Biochemist: The target is phosphoenolpyruvate--glycerone phosphotransferase from Chloroflexota: MISLLIVSHCHEIAEGVKELAAQMAQGELRIGAVGGIVDEMGKPILGTDATQILAALEELWTPDGVLILVDLGSAVLSTEMALELLPEEKRAGCLISNAPLVEGAVVAAVEASFGRSLVEVNRAAEEACQFPKVPREEM

The starting antibody Fv, numbered sequentially along each chain, is: VH: QVQLVQSGAEVKKPGASVKVSCKAFGYWFPILPTHWVRQAPGQGLEWVGWIIPHPGTTRYAQKFQGRVTMTRDTSISTAYMELSRLRSDDTAVYYCARNKVGGKGALGSWGQGTMVTVSS VL: DIQMTQSPSSVSASVGDRVTIACQASQYVSNKLNWYQQRPGKAPQLLIYKASTLQSGVPSRFSGSGSGTDFTLTINSLQPEDFATYYCQQGYSDPVTFGGGTKLEIK

Predicted structure:
Amino acid sequence: MISLLIVSHCHEIAEGVKELAAQMAQGELRIGAVGGIVDEMGKPILGTDATQILAALEELWTPDGVLILVDLGSAVLSTEMALELLPEEKRAGCLISNAPLVEGAVVAAVEASFGRSLVEVNRAAEEACQFPKVPREEM
Amino acid sequence: QVQLVQSGAEVKKPGASVKVSCKAFGYWFPILPTHWVRQAPGQGLEWVGWIIPHPGTTRYAQKFQGRVTMTRDTSISTAYMELSRLRSDDTAVYYCARNKVGGKGALGSWGQGTMVTVSS
Amino acid sequence: DIQMTQSPSSVSASVGDRVTIACQASQYVSNKLNWYQQRPGKAPQLLIYKASTLQSGVPSRFSGSGSGTDFTLTINSLQPEDFATYYCQQGYSDPVTFGGGTKLEIK
Repeated sequence: MISLLIVSHCHEIAEGVKELAAQMAQGELRIGAVGGIVDEMGKPILGTDATQILAALEELWTPDGVLILVDLGSAVLSTEMALELLPEEKRAGCLISNAPLVEGAVVAAVEASFGRSLVEVNRAAEEACQFPKVPREEM
Repeated sequence: QVQLVQSGAEVKKPGASVKVSCKAFGYWFPILPTHWVRQAPGQGLEWVGWIIPHPGTTRYAQKFQGRVTMTRDTSISTAYMELSRLRSDDTAVYYCARNKVGGKGALGSWGQGTMVTVSS
Repeated sequence: DIQMTQSPSSVSASVGDRVTIACQASQYVSNKLNWYQQRPGKAPQLLIYKASTLQSGVPSRFSGSGSGTDFTLTINSLQPEDFATYYCQQGYSDPVTFGGGTKLEIK
């Protein structure tokens, strides 16, 4: 079974998306959440930390793979940095999704919990951007 | 508060096919499975299969493999079950049911049922 | 496939009685055991999920217990509306399977 990692610039967003995805999963599924950093005073602030992402990837890694969902494109850079620090055999099993964060995490959690492969789960998650939230008529 | 509304009763001859619809009303998020469960007159509940409307993944009970096809139209929040090569022992009420969020395999909402009668 | 054995197949009881219905899985199902109530001519309704959690709106006289393979539905102080058929169901693995049902009749 694959694992999921949620990466966000905001700690509460990462944890909230993890909780939503976990409730949608139809079985046991490992989901991690990483987000936010701290300033010199220990105060939470927005940001991403490649060291935290690396630690989460190491904990979540399985031979079946890890799908990584991100909130904004700049989190991709921190995630790519973390992947470069992984041993090559583990790195090959990790995939950064182009899915929308919330909708993609929900779709991924359901598909992963039914035992779909890393590529299949990512494809379904990325397609989540195709169904509208608000029905609208154009022309 | 999802409500599931099914198509009306059907009478068929052996060898025919039937297609039953299940429309979700209210807020419907097509990510969780829609199950089909049947109940022959005076009998218990028998699982037929499920479909996850997005992306369209299906699973069927072995007994129905090759005779059942489950589809959906997410634009109208509707799932379908088609059963082919009907036999008299396919006479049953066919229910659709949806997974409960957080229920971990529980069927939280049920349609009213569609009676399918197969008579020779 | 996981077979679900439900007992008794029927029970006759009076308003105010305590009734216990058993459900046994042929394999381990964790707490993924659900109970349904079905009144004559109606669709089943979810009563209890995850072995012991009551569905919203279900009276507290209903309770569920068990884990692994052996599960129990208990109805304390039966009411007239409780006379129905009860099914257990495992949600642990496909194919989804149900018990044979327990018909609860008024004495």

Structural biologist: All structures and changes in binding here are predictions, not measurements.

Biochemist: What does heavy G to A at position 105, in CDR-H3, do?

Structural biologist: It ranks lower than the start. Neither design docks convincingly, so contacts cannot say why.

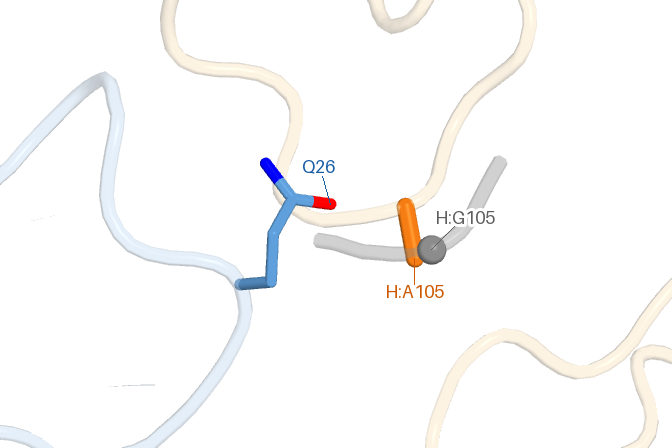
Heavy G to A at position 105, with the old side chain gray, the new orange and target Q26 blue. Throughout, dashed lines are the polar contacts of just the one model drawn; a bond that most other predictions lack is treated as absent in the text.

Biochemist: And heavy F to I at position 29, in CDR-H1, with V to Y at 101 and G to A at 102, in CDR-H3?

Structural biologist: Together they underperform in silico, again without a reliable binding mode to interpret.

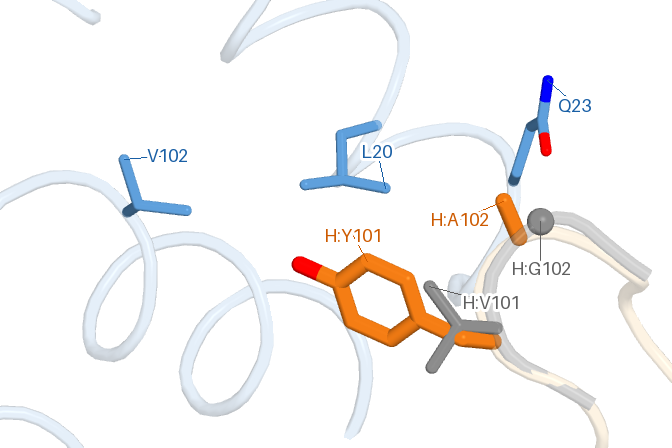
The heavy edits at 101 and 102 with target L20, Q23 and V102, the old binder overlaid on the new pose.

Biochemist: What about heavy H to F at position 54, in CDR-H2?

Structural biologist: Predicted affinity decreases, and the antibody's placement stays uncertain.

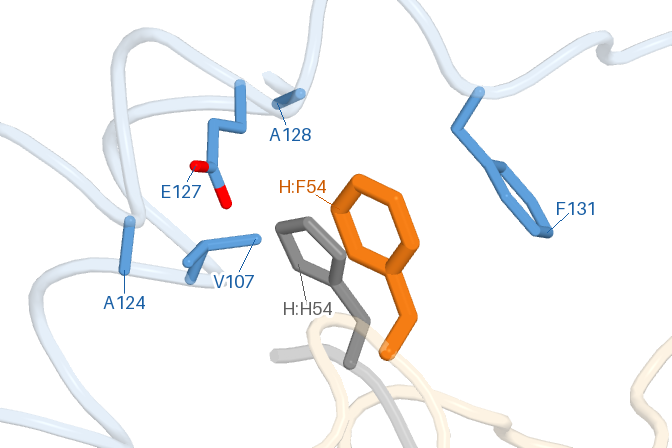
Heavy H to F at position 54, with target A124, E127 and F131.

Biochemist: Heavy I to R at position 52, in CDR-H2, plus K to R at 104 and G to T at 105?

Structural biologist: That is predicted to be deleterious, with no trustworthy contacts to explain it. The start remains the incumbent.

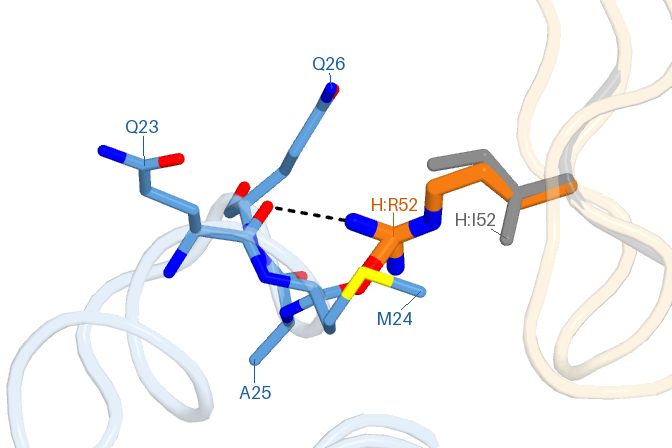
Heavy I to R at position 52 with target Q23 through Q26, the old binder overlaid on the new pose.

Biochemist: How does heavy I to V at position 31, in CDR-H1, fare?

Structural biologist: It ranks higher and becomes the incumbent. A credible pose now emerges, with heavy V31 against V106 and V107 on a target helix. Valine keeps isoleucine's branched, hydrophobic character with one carbon fewer, which suggests this nonpolar patch has little room.

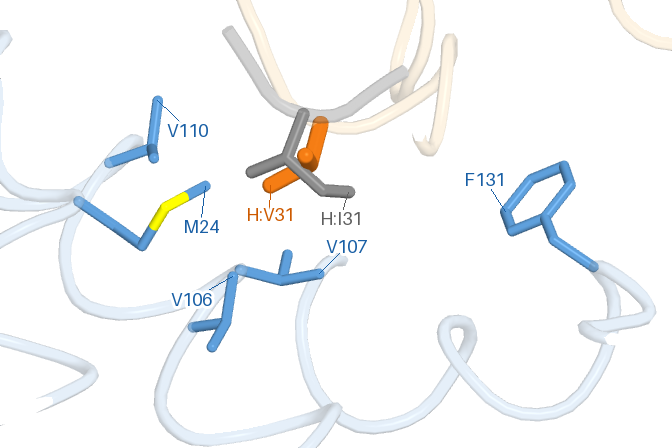
Heavy I to V at position 31, with target M24, V106 and V107.

Biochemist: On that background, what about heavy H to F at position 54?

Structural biologist: Predicted affinity decreases sharply. Histidine rests against target A124, E127 and F131, hydrogen bonding to E127 and the A124 backbone. Phenylalanine cannot make those bonds, and its larger ring may fit poorly; the docking becomes unreliable.

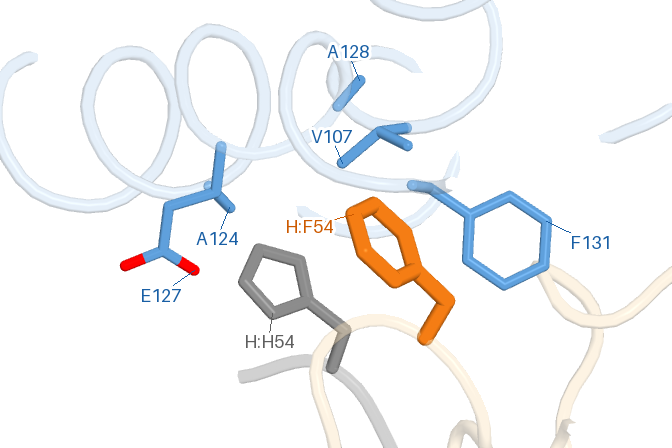
Heavy H to F at position 54, with target A124, E127 and F131.

Biochemist: And heavy V to Y at position 31?

Structural biologist: It ranks far lower. Valine's fit against target V106 and V107 gives way to an uncertain pose. Since isoleucine also trails valine, bulk is the likely problem.

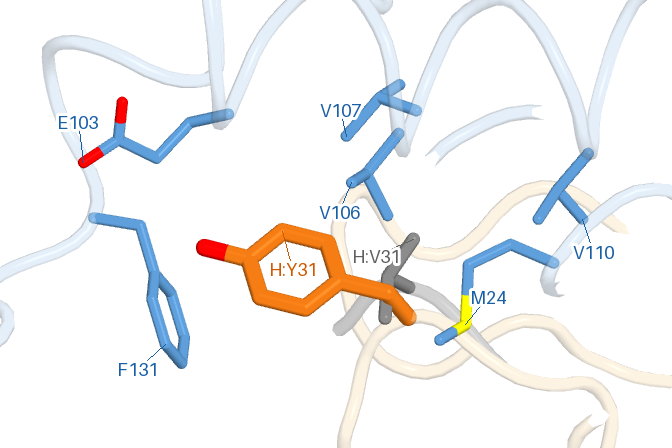
Heavy V to Y at position 31, with target V106 and V107.

Biochemist: What happens with heavy P to S at position 55, in CDR-H2?

Structural biologist: The edit is predicted to be beneficial and is kept. Proline only leans on target E111, whereas serine hydrogen bonds to it, and a hydroxyl plausibly suits that carboxylate better. Heavy T57 gains a hydrogen bond to target R116, and heavy W28 reaches target K133. Heavy H54 picks up target V107 but loses its bond to E127.

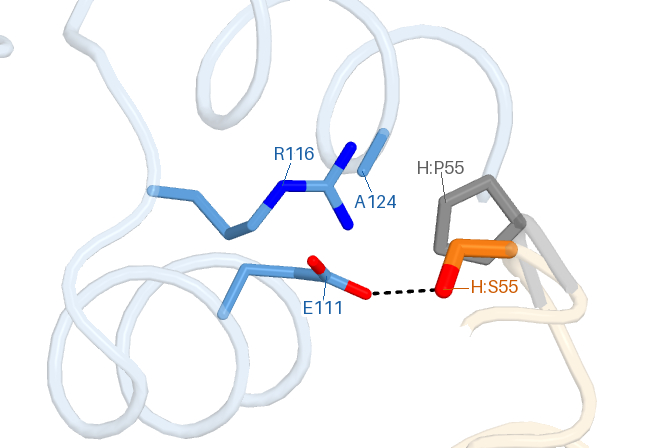
Heavy P to S at position 55, with target E111 and R116.

Biochemist: Heavy V to K at position 101?

Structural biologist: It underperforms badly in silico. Valine lies against target Q23 and M24; lysine keeps only M24, and heavy V31 loses target V107. A long, charged side chain seems a poor substitute for a compact nonpolar one here.

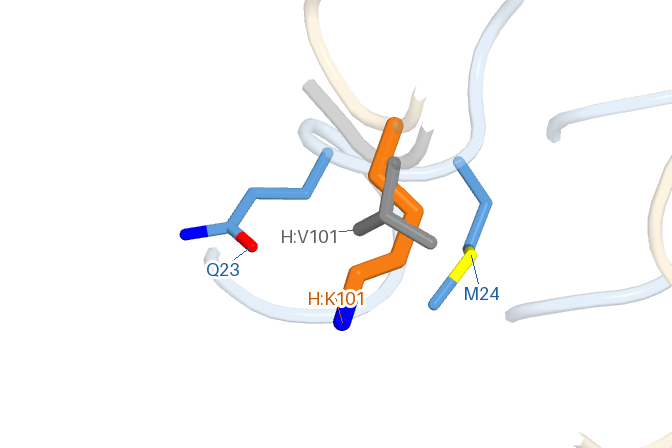
Heavy V to K at position 101, with target Q23 and M24.

Biochemist: What about heavy W to Y at position 28 and L to I at 32, in CDR-H1, with S to R at 55?

Structural biologist: The design ranks far lower. In the incumbent, heavy W28 spans target E103, V107, A128, F131 and K133, heavy L32 meets target M24, and heavy S55 bonds to target E111. The variant cannot be placed reliably, and it doesn't separate the edits' effects.

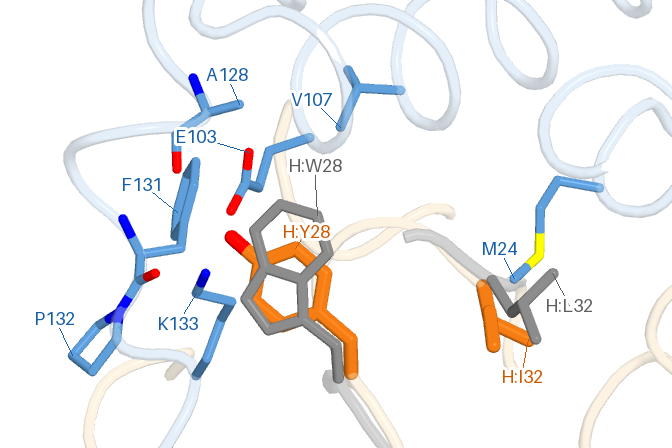
The heavy edits at 28 and 32, overlaid on the earlier pose, with target M24, V107 and F131.

Biochemist: And heavy P to N at position 33, in CDR-H1, I to L at 52 and G to S at 102?

Structural biologist: Predicted affinity decreases greatly. Asparagine only grazes target F114, where proline sits snugly. Leucine keeps target F114 and adds V110, while serine keeps glycine's backbone bond to target Q23 and adds packing and hydrogen bonding there. However, heavy V31 loses target V107, and heavy N99 stops packing against target Q26. The losses may outweigh the gains, but no single edit can be blamed.

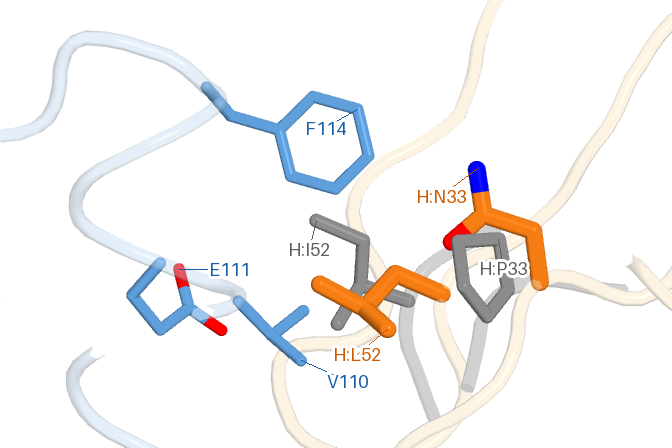
The heavy edits at 33 and 52, with target V110, E111 and F114.

Biochemist: What does heavy G to E at position 102 do alone?

Structural biologist: It is predicted to be strongly deleterious. Glutamate touches target Q23 but loses glycine's backbone-to-backbone hydrogen bond. Serine preserves that bond, so glutamate's size or charge may be what disrupts it.

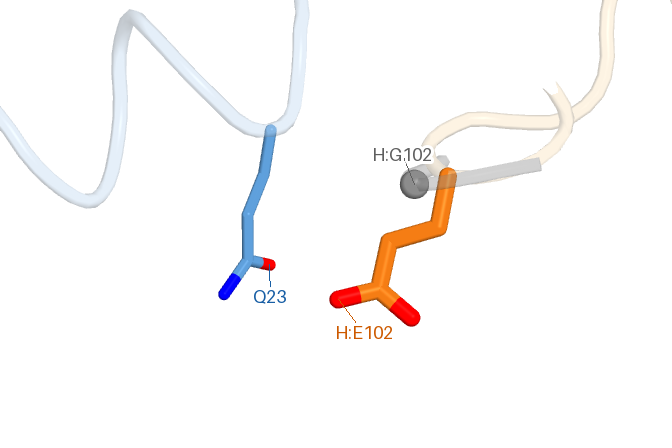
Heavy G to E at position 102, with target Q23.

Biochemist: How about heavy W to F at position 50 and H to L at 54, in CDR-H2, with light V to I at 29, in CDR-L1?

Structural biologist: This outperforms the incumbent in silico, and all three edits carry forward. Phenylalanine retains tryptophan's contact with target F114, whose backbone gains a hydrogen bond from heavy R59. Leucine gives up histidine's packing and hydrogen bond with target E111, keeps V107 and F131, and adds A124 and A128. Neither residue at light 29 engages the target consistently. Leucine plausibly suits its nonpolar surroundings, though its contribution isn't isolated.

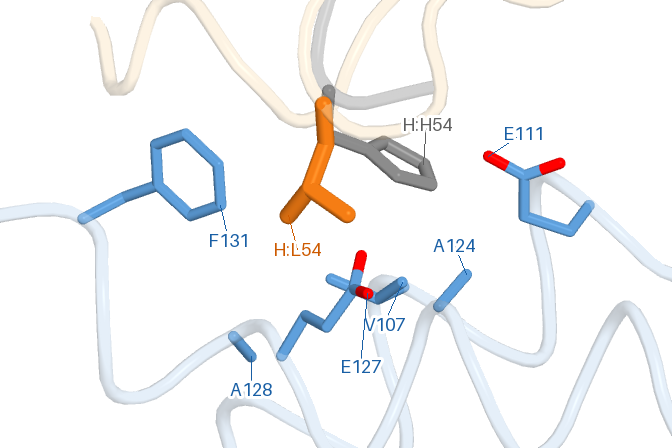
Heavy H to L at position 54, with target V107, A124, A128 and F131.

Biochemist: Then heavy F to L at position 50?

Structural biologist: It ranks lower. Leucine still meets target F114, and heavy I52 gains target V110, but heavy V31 loses target M24. An aromatic ring may be the better partner for target F114.

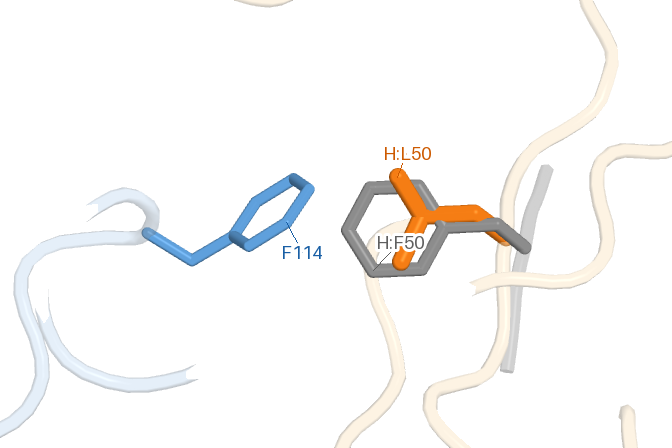
Heavy F to L at position 50, with target F114.

Biochemist: And heavy F to V at position 50, heavy N to V at 99 in CDR-H3, and light D to Y at 94 in CDR-L3?

Structural biologist: Predicted affinity decreases steeply. Heavy V50 still contacts target F114, and light Y94 settles against it where aspartate only brushes it. But heavy V99 scarcely reaches target Q26, losing asparagine's hydrogen bond. Heavy W28 also loses target V107 and F131, and heavy V31 loses target M24. Added packing apparently cannot compensate, though each edit's share is unclear.

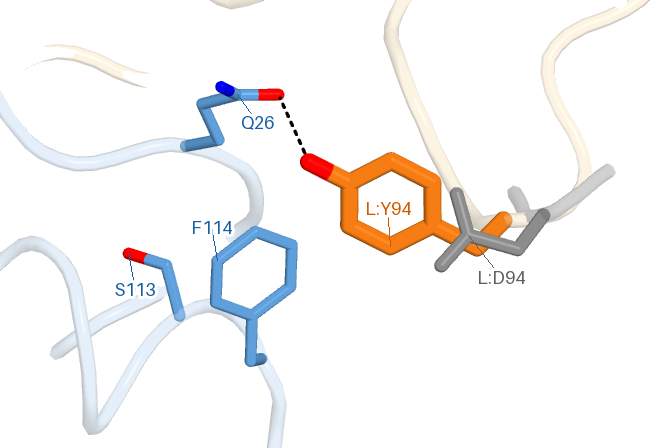
Light D to Y at position 94, with target Q26, S113 and F114.

Biochemist: What about heavy W to Y at position 28 by itself?

Structural biologist: It ranks far below the incumbent. Tryptophan covers target E103, V107, F131 and K133 and hydrogen bonds to the P132 backbone; tyrosine holds no lasting contact. Heavy F29 picks up target M24 and V106, but heavy V31, I52 and L54 each lose packing. The indole's breadth and NH group probably anchor this loop.

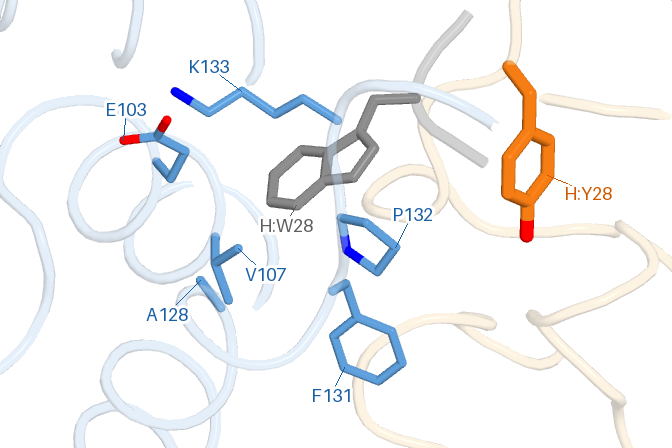
Heavy W to Y at position 28, with target E103, V107, F131, P132 and K133.

Biochemist: Which design is best overall?

Structural biologist: The one with heavy I to V at position 31, W to F at 50, H to L at 54 and P to S at 55, plus light V to I at 29. It ranks far higher than the start, with moderate confidence in its predicted interface: VH: QVQLVQSGAEVKKPGASVKVSCKAFGYWFPVLPTHWVRQAPGQGLEWVGFIIPLSGTTRYAQKFQGRVTMTRDTSISTAYMELSRLRSDDTAVYYCARNKVGGKGALGSWGQGTMVTVSS VL: DIQMTQSPSSVSASVGDRVTIACQASQYISNKLNWYQQRPGKAPQLLIYKASTLQSGVPSRFSGSGSGTDFTLTINSLQPEDFATYYCQQGYSDPVTFGGGTKLEIK

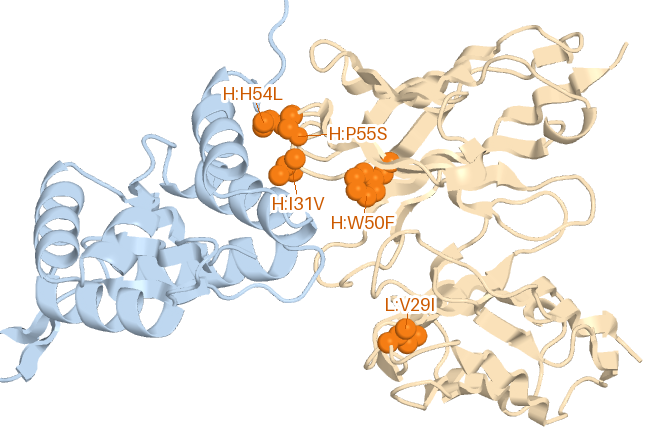
The final complex, target pale blue and binder pale orange, with side chains that differ from the start as orange spheres.

Biochemist: So what does this target want from a binder?

Structural biologist: The predictions favor closely sized hydrophobic side chains on the heavy loops: tryptophan at 28 against target V107 and F131, a small valine at 31 against target V106 and V107, phenylalanine at 50 beside target F114, and valine at 101 on target Q23 and M24. Leucine at heavy 54 appears to fit too, though it is only seen alongside other edits.

Around that core, they favor hydrogen bonds from heavy S55 to target E111, from the heavy G102 backbone to target Q23, and, less certainly, from heavy N99 to target Q26. On the heavy chain, they disfavor tyrosine at 28, extra bulk at 31, leucine at 50, phenylalanine at 54, lysine at 101 and glutamate at 102.